The target is a type II toxin-antitoxin system RelE/ParE family toxin from Clostridium perfringens.

Target sequence: MKLEITSTAIMHLSEISAYYANNVTKDKAREVILGITDSLNILKEFPMLGRAIPYVEGYRGHLCYKNYIAIYKVANDVIYVYGIFNCKQDYTSILKNLLSKTKN

Starting nanobody, numbered sequentially along its chain: EVQLVESGGGLVQTGGSLRLSCTASGSIFNFRLMGWYRQVPGTQYELVAGIFSGGTTKYEDSVKGRFTISRDNAKNTLYLQMNSLKPEDTGMYYCAGFDRDTQDFSWGQGTQVTVSS

Modelled complex:
């Protein structure tokens, strides 16, 4: 199954990369990003591995690389990754707000 | 691995202009996002301007109307035109890109921009 990382998720990854570059090193930032993207690739074989998100219909959450959760949906044999959040964030509220604005 | 090299930084007076360049050692066609990040002394790394492979741009609020991101795919080069520079724009500017095939960010080494009052 194909994996598509959306523009929004790429922006989230860029923020995570900057966070580690600021607080640790650029090498750590690269390690974290590769850890997250490698974990996303697992979904190609196990697209239902993530748990359904109770209040956001059709979206699943996949815990990846320590403290991050990938928010994704499976449609037409494609896994669409819509966001990468820290597990401690209120990502459900953030996701609901983003989806209400885009209508898609 | 695609290497990114920034140039065009320097010292400039308030109100002045600079054009930053970021040259890639390979094709930039594969970058889903390329952008300029800066670290202003005493602050965090921030995305200043980004351009997606489809051409859509995004700017930090403080630089909108003053900075313009562009790219030349034939020259494998990303540009940042910085106009109406302010002392708060002083910082180290980094080029970065997210490669669609490797699913990883490439970062340049940075170029210093210093805006004097």
């Amino acid at each position: 199954m194909k994996l598509e990382i959306t523009s929004t998720a790429i922006m989230h990854l860029s923020e995570i990369s900057a966070y580690y570059a600021n607080n640790v090193t650029k090498d750590k930032a690269r390690e974290v990003i590769l850890g997250i993207t490698d974990s996303l690739n697992i979904l190609k074989e196990f697209p239902m591995l993530g748990r359904a998100i109770p209040y956001v219909e059709g979206y699943r959450g996949h815990l990846c690389y320590k403290n991050y959760i990938a928010i994704y949906k499976v449609a037409n044999d494609v896994i669409y990754v819509y966001g990468i959040f820290n597990c401690k964030q209120d990502y459900t509220s953030i996701l609901k707000n983003l989806l209400s604005k885009t209508k898609n | 691995e695609v290497q990114l090299v920034e140039s065009g930084g320097g010292l400039v007076q308030t109100g002045g202009s600079l054009r930053l360049s970021c040259t890639a050692s390979g094709s930039i066609f594969n970058f889903r996002l390329m952008g300029w990040y800066r670290q202003v002394p005493g602050t965090q790394y921030e995305l200043v301007a980004g351009i997606f492979s489809g051409g859509t741009t995004k700017y930090e609020d403080s630089v909108k109307g003053r900075f313009t991101i562009s790219r030349d795919n034939a020259k494998n080069t990303l540009y940042l035109q910085m106009n109406s520079l302010k002392p708060e724009d002083t910082g180290m500017y980094y080029c970065a890109g997210f490669d669609r095939d490797t699913q990883d960010f490439s970062w340049g080494q940075g170029t210093q921009v210093t805006v004097s009052s």

All structures and changes in binding described here are predicted, not measured.

What does F52G do in the binder's CDR2? It is expected to reduce affinity. Glycine gives up an aromatic ring and can loosen the loop, but neither this candidate nor the starting design has a reliable pose, so no contact explains the result.

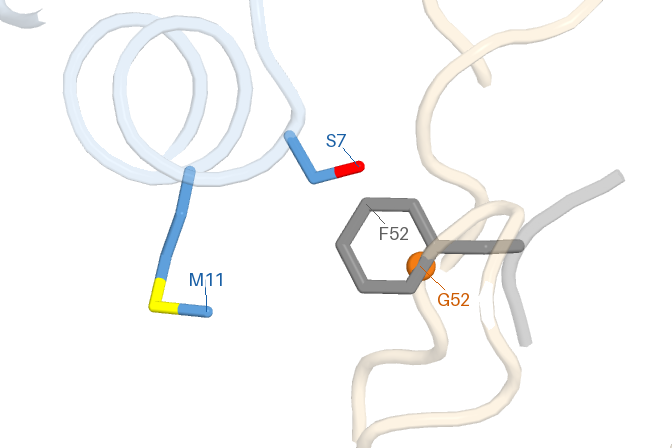
F52G is shown with target S7 and M11, with the old side chain gray, the new one orange and target residues blue. Each close-up shows one of several predicted models, with close polar atoms joined by dashes; the description keeps to bonds found in a majority of the models.

How does R32W+L33I+F105W, spanning CDR1 and CDR3, fare? This candidate is expected to reduce affinity. Its placement is uncertain, and none of the three substitutions can be blamed individually.

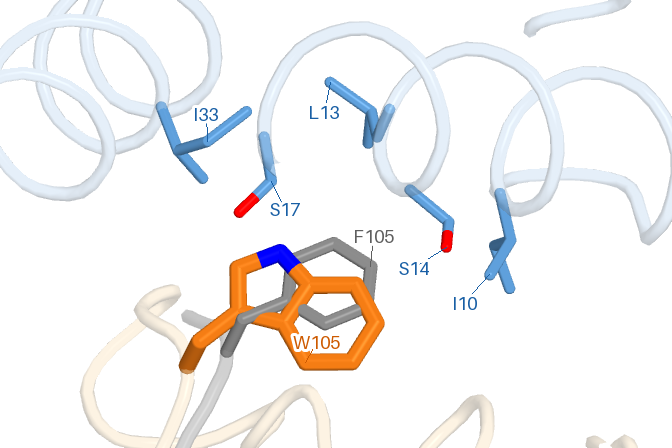
F105W is shown with target I10, L13, S14, S17 and I33.

What follows from D104F in CDR3? Predicted affinity is about unchanged, and the parent sequence stays. The pose remains unresolved, but exchanging this negative charge for a large hydrophobic ring apparently offers no net benefit.

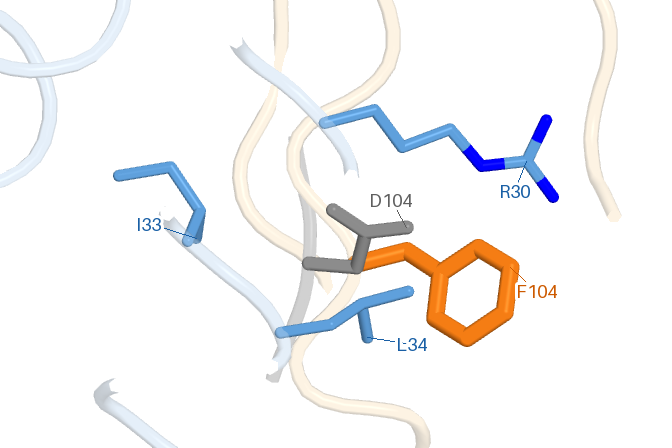
D104F appears with target R30, I33 and L34.

How does F52S in CDR2 compare with the parent sequence? It is expected to reduce affinity. There is no dependable pose, though the serine and glycine results together suggest that small residues do not suit this position.

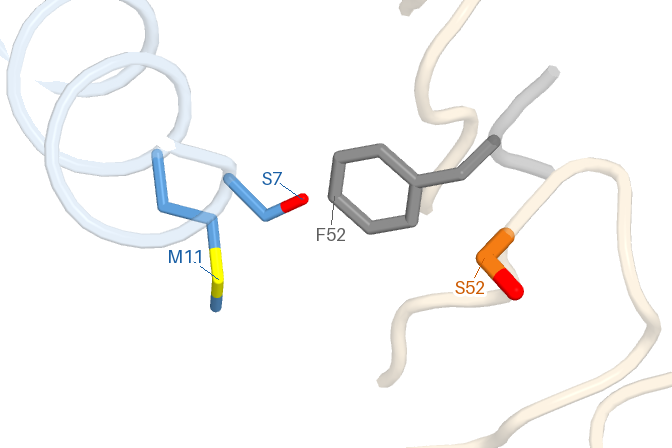
F52S appears with target S7 and M11.

What happens with L33P in CDR1? A reduction in affinity is expected. Proline restricts the backbone and removes its amide hydrogen, a possible cause that the uncertain pose cannot confirm.

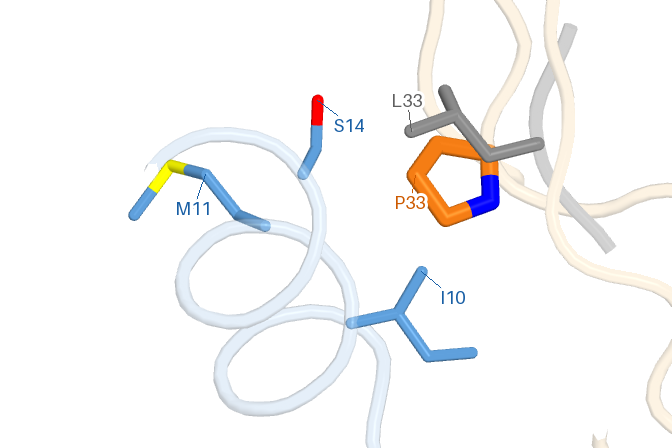
L33P is drawn with target I10, M11 and S14.

What is the effect of F105I in CDR3? It is expected to reduce affinity. A flat ring becomes a smaller, branched side chain, with no trustworthy contacts to show why that matters.

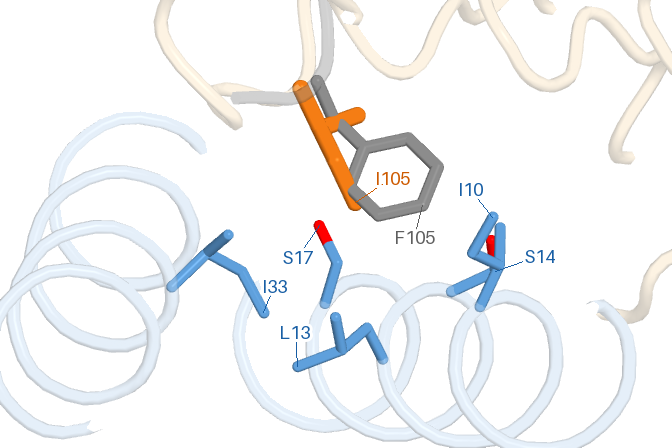
F105I is drawn with target I10, L13, S14, S17 and I33.

And F98I, elsewhere in CDR3? This too is expected to reduce affinity. Isoleucine stays hydrophobic but branches next to the backbone; without a settled pose, a poor fit is only a guess.

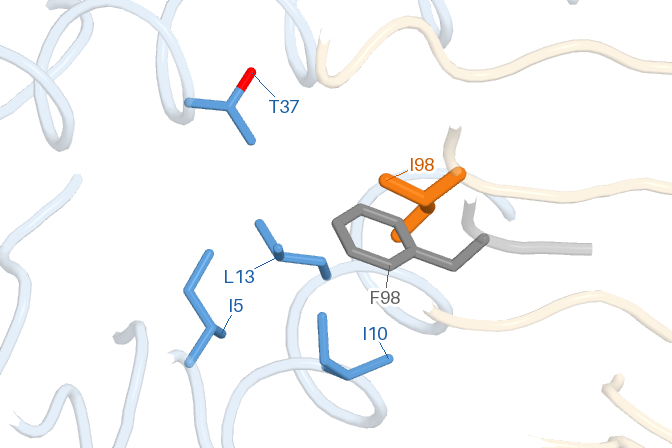
F98I is shown with target I5, I10, L13 and T37.

What does F105L in CDR3 bring? Reduced affinity is expected, again without a reliable pose. Since neither leucine nor isoleucine matches phenylalanine, hydrophobicity alone seems insufficient here.

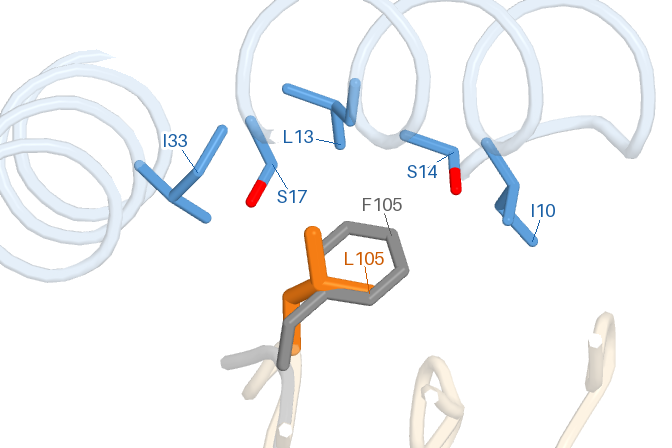
F105L is shown with target I10, L13, S14, S17 and I33.

How does D104T in CDR3 fare? It is expected to enhance affinity greatly, and the candidate becomes the parent sequence. The binder now has a defined pose, in which T104 hydrogen-bonds to the backbone of target R30 and rests against target R30, I33 and L34. Threonine's compact pairing of hydroxyl and methyl groups may suit this helical surface in a way that neither aspartate nor phenylalanine does.

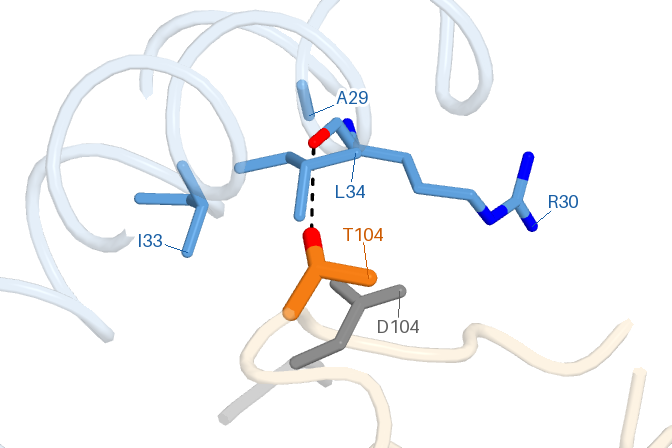
D104T appears with target A29, R30, I33 and L34.

What comes of R32Q+F98M+F105Y in CDR1 and CDR3? The combination is expected to reduce affinity sharply. In the parent sequence, binder R32 forms a salt bridge with target E4, bonds to the I5 backbone and touches I10. Binder F98 meets target I10, L13, I33 and T37, while binder F105 covers target L13, S14, S17 and I33. With all three replaced, the binder can no longer be placed reliably, and their individual effects are unknown.

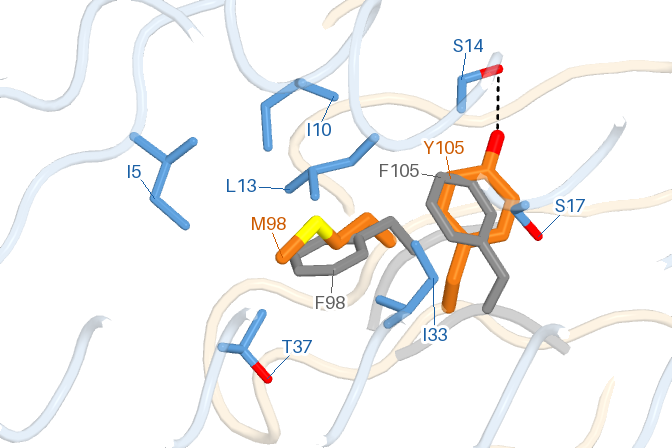
F98M and F105Y appear with target I5, I10, L13, S14, S17, I33 and T37.

What about F105V in CDR3? It is expected to reduce affinity. Valine still reaches target S17 and I33 but loses L13 and S14. New hydrogen bonds, from its backbone to target R30 and from binder Y37 to target S14, apparently cannot make up for the ring's broader coverage.

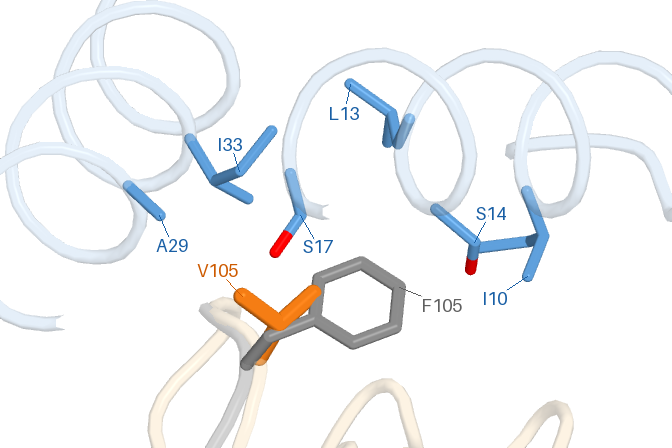
F105V is drawn with target I10, L13, S14, S17, A29 and I33.

What does Q103R do in CDR3? It is expected to enhance affinity and is carried forward. Both residues lie against target T37 and hydrogen-bond to it through their backbone. Arginine gives up glutamine's hydrogen bond to target N41 but adds contact with L34 and a salt bridge with D38, while binder Y37 gains a hydrogen bond to target S14. Pairing opposite charges is a likely source of the benefit.

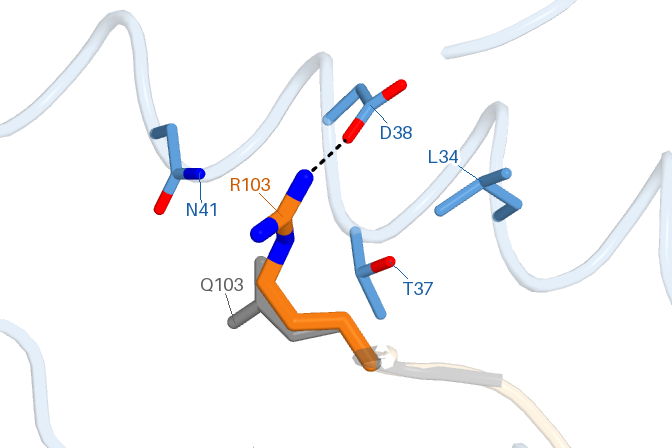
Q103R is drawn with target L34, T37, D38 and N41.

How does G54D in CDR2 affect binding? A large reduction in affinity is expected. Neither residue makes lasting contact with the target, yet binder F98 and T104 both lose target I33, and T104 loses its bond to the target R30 backbone. The effect looks indirect, perhaps because the loop needs a shape that glycine adopts more easily.

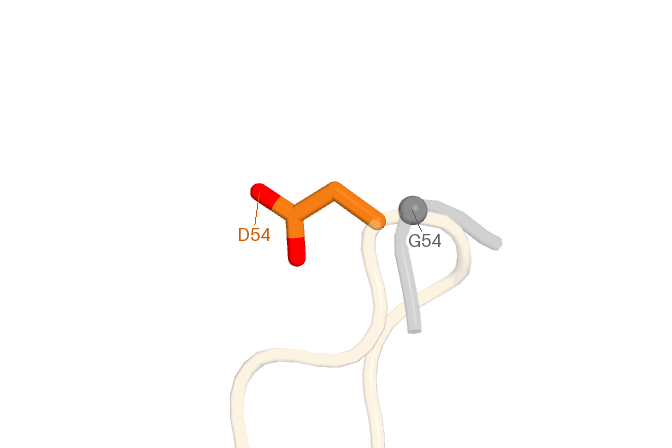
G54D is shown with no target residue near enough to draw.

What happens with L33F in CDR1? This substitution is expected to enhance affinity and joins the parent sequence. Leucine touches target I10, whereas phenylalanine spans I10 and M11, plausibly covering this hydrophobic patch more fully. In the binder's framework, W107 gains contact with target S17 and L47 loses target M11.

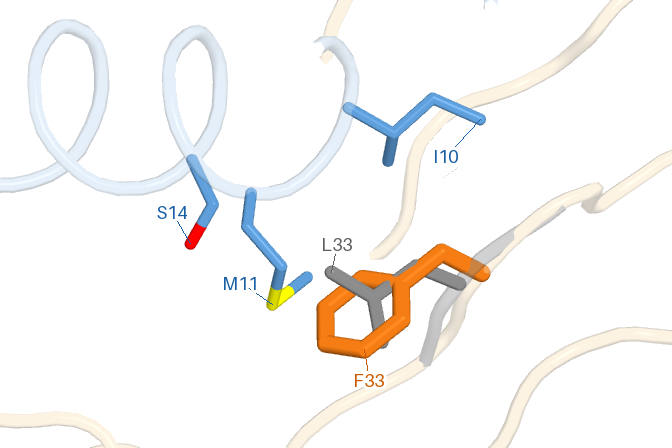
L33F is shown with target I10, M11 and S14.

What is the result of F52L in CDR2? It is expected to reduce affinity greatly. Phenylalanine lies against target S7, I10 and M11, but leucine reaches only S7. Binder T104 also loses target I33 and its bond to the R30 backbone, and binder W107 loses target A21. Taken with glycine and serine, this suggests that the ring helps seat the binder.

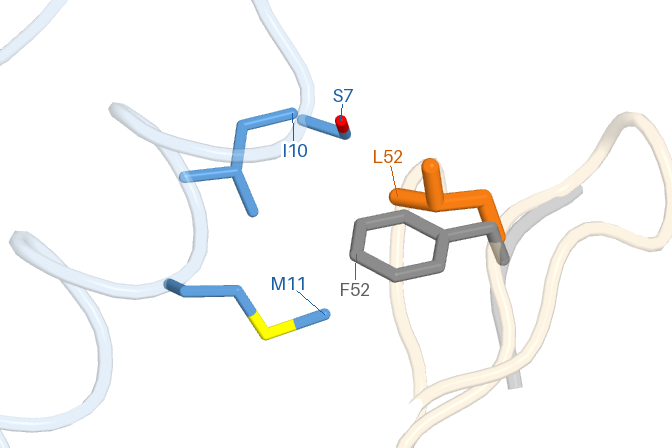
F52L appears with target S7, I10 and M11.

How does T102W in CDR3 fare? Reduced affinity is expected. Threonine and tryptophan both merely graze target L34, so the added bulk gains no packing, and the contacts leave the decline unexplained.

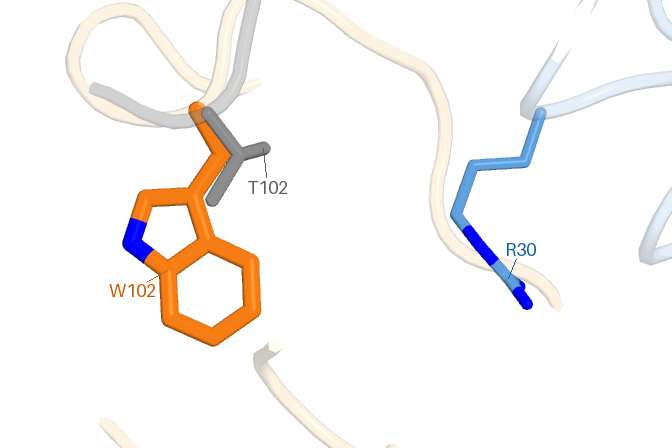
T102W appears with target R30.

What follows from F98L in CDR3? Affinity is expected to stay about the same, and the parent sequence is retained. Leucine touches target I10 in place of L13, I33 and T37. Binder T104 gains a hydrogen bond to the target L34 backbone, while binder R32 loses one to the target I5 backbone, so gains and losses may cancel.

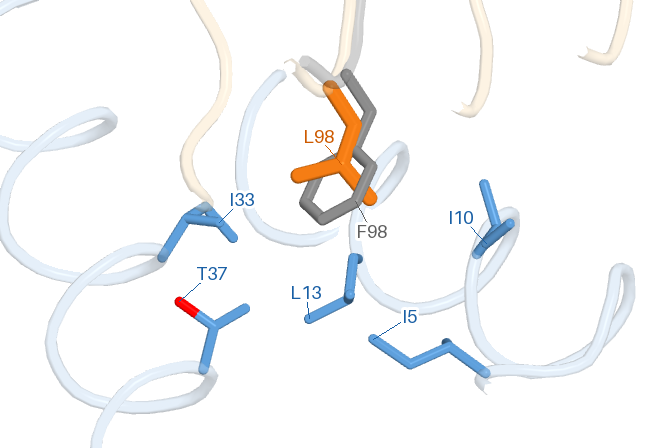
F98L is drawn with target I5, I10, L13, I33 and T37.

And R103S in CDR3? It is expected to reduce affinity. Serine sits against target T37 and keeps the backbone hydrogen bond to it, but the salt bridge with target D38 disappears, supporting the inference that this charge pair helps. Binder T104 also loses target I33 and its bond to the R30 backbone.

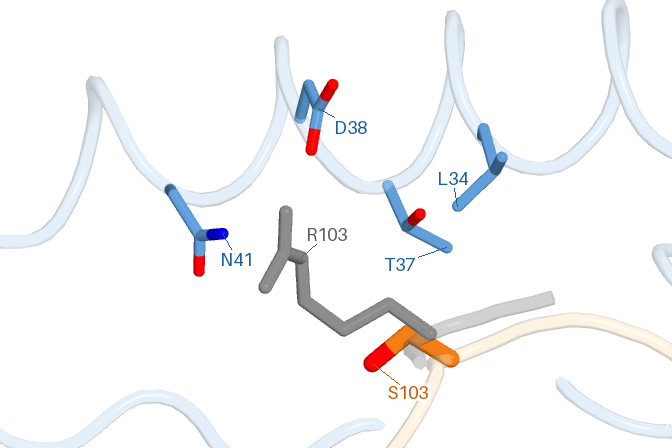
R103S is drawn with target L34, T37, D38 and N41.

What does R32L+F98L+S106D do across CDR1 and CDR3? It is expected to enhance affinity, and all three substitutions are kept. Binder R32 bonds to the target I5 backbone and rests on I10, whereas leucine only brushes both. Binder L98 makes lighter contact than phenylalanine with target L13, I33 and T37. Binder D106 just reaches target R30, where serine has no steady partner, and might add some charge attraction.

Elsewhere, binder R103 gains contact with target N41, but binder Y37 loses target A18, and binder Q44 and T104 lose hydrogen bonds to target N23 and R30, respectively. These mostly thinner contacts do not explain the gain, and no single substitution can take the credit.

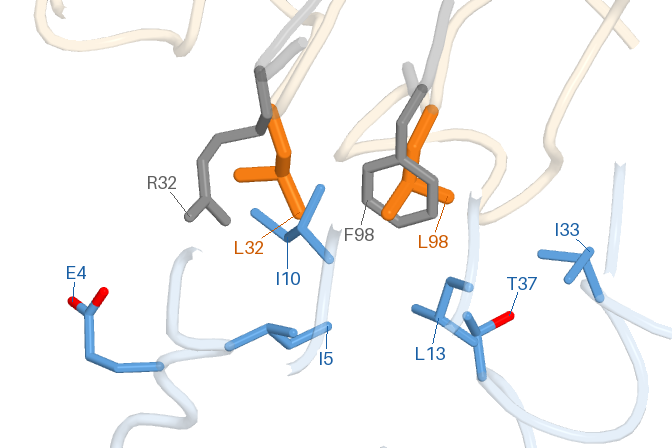
R32L and F98L are shown with target E4, I5, I10, L13, I33 and T37.

The best design overall carries R32L+L33F+F98L+Q103R+D104T+S106D. Its interface is confidently modelled, and its predicted affinity is far above that of the starting nanobody.

Final sequence: EVQLVESGGGLVQTGGSLRLSCTASGSIFNFLFMGWYRQVPGTQYELVAGIFSGGTTKYEDSVKGRFTISRDNAKNTLYLQMNSLKPEDTGMYYCAGLDRDTRTFDWGQGTQVTVSS

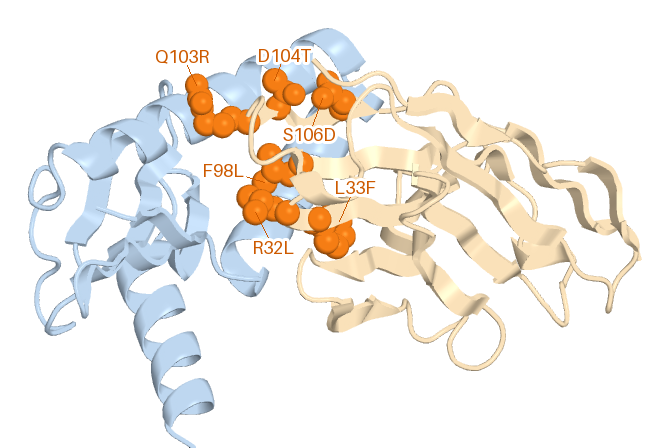
The final complex is shown with the target pale blue, the binder pale orange and side chains that differ from the start as orange spheres.

What, then, does this target want from a binder? The predictions favor phenylalanine at binder positions 33 and 52, over target I10 and M11, and at position 105, against target S14, S17 and I33. They favor threonine at 104, beside target R30 and L34, and arginine at 103, paired with target D38. The binder's framework adds support: Y37 hydrogen-bonds to target S14, W107 to target S17, and Q39 and Q44 to target N22, while E1 forms a salt bridge with target R30. Leucines at binder positions 32 and 98 with aspartate at 106 are favored as a set.

The predictions argue against smaller side chains at binder position 52, aliphatic replacements at 105, serine at 103, proline at 33 and isoleucine at 98. They also disfavor aspartate at 54 and tryptophan at 102, even though those positions have little or no contact with the target.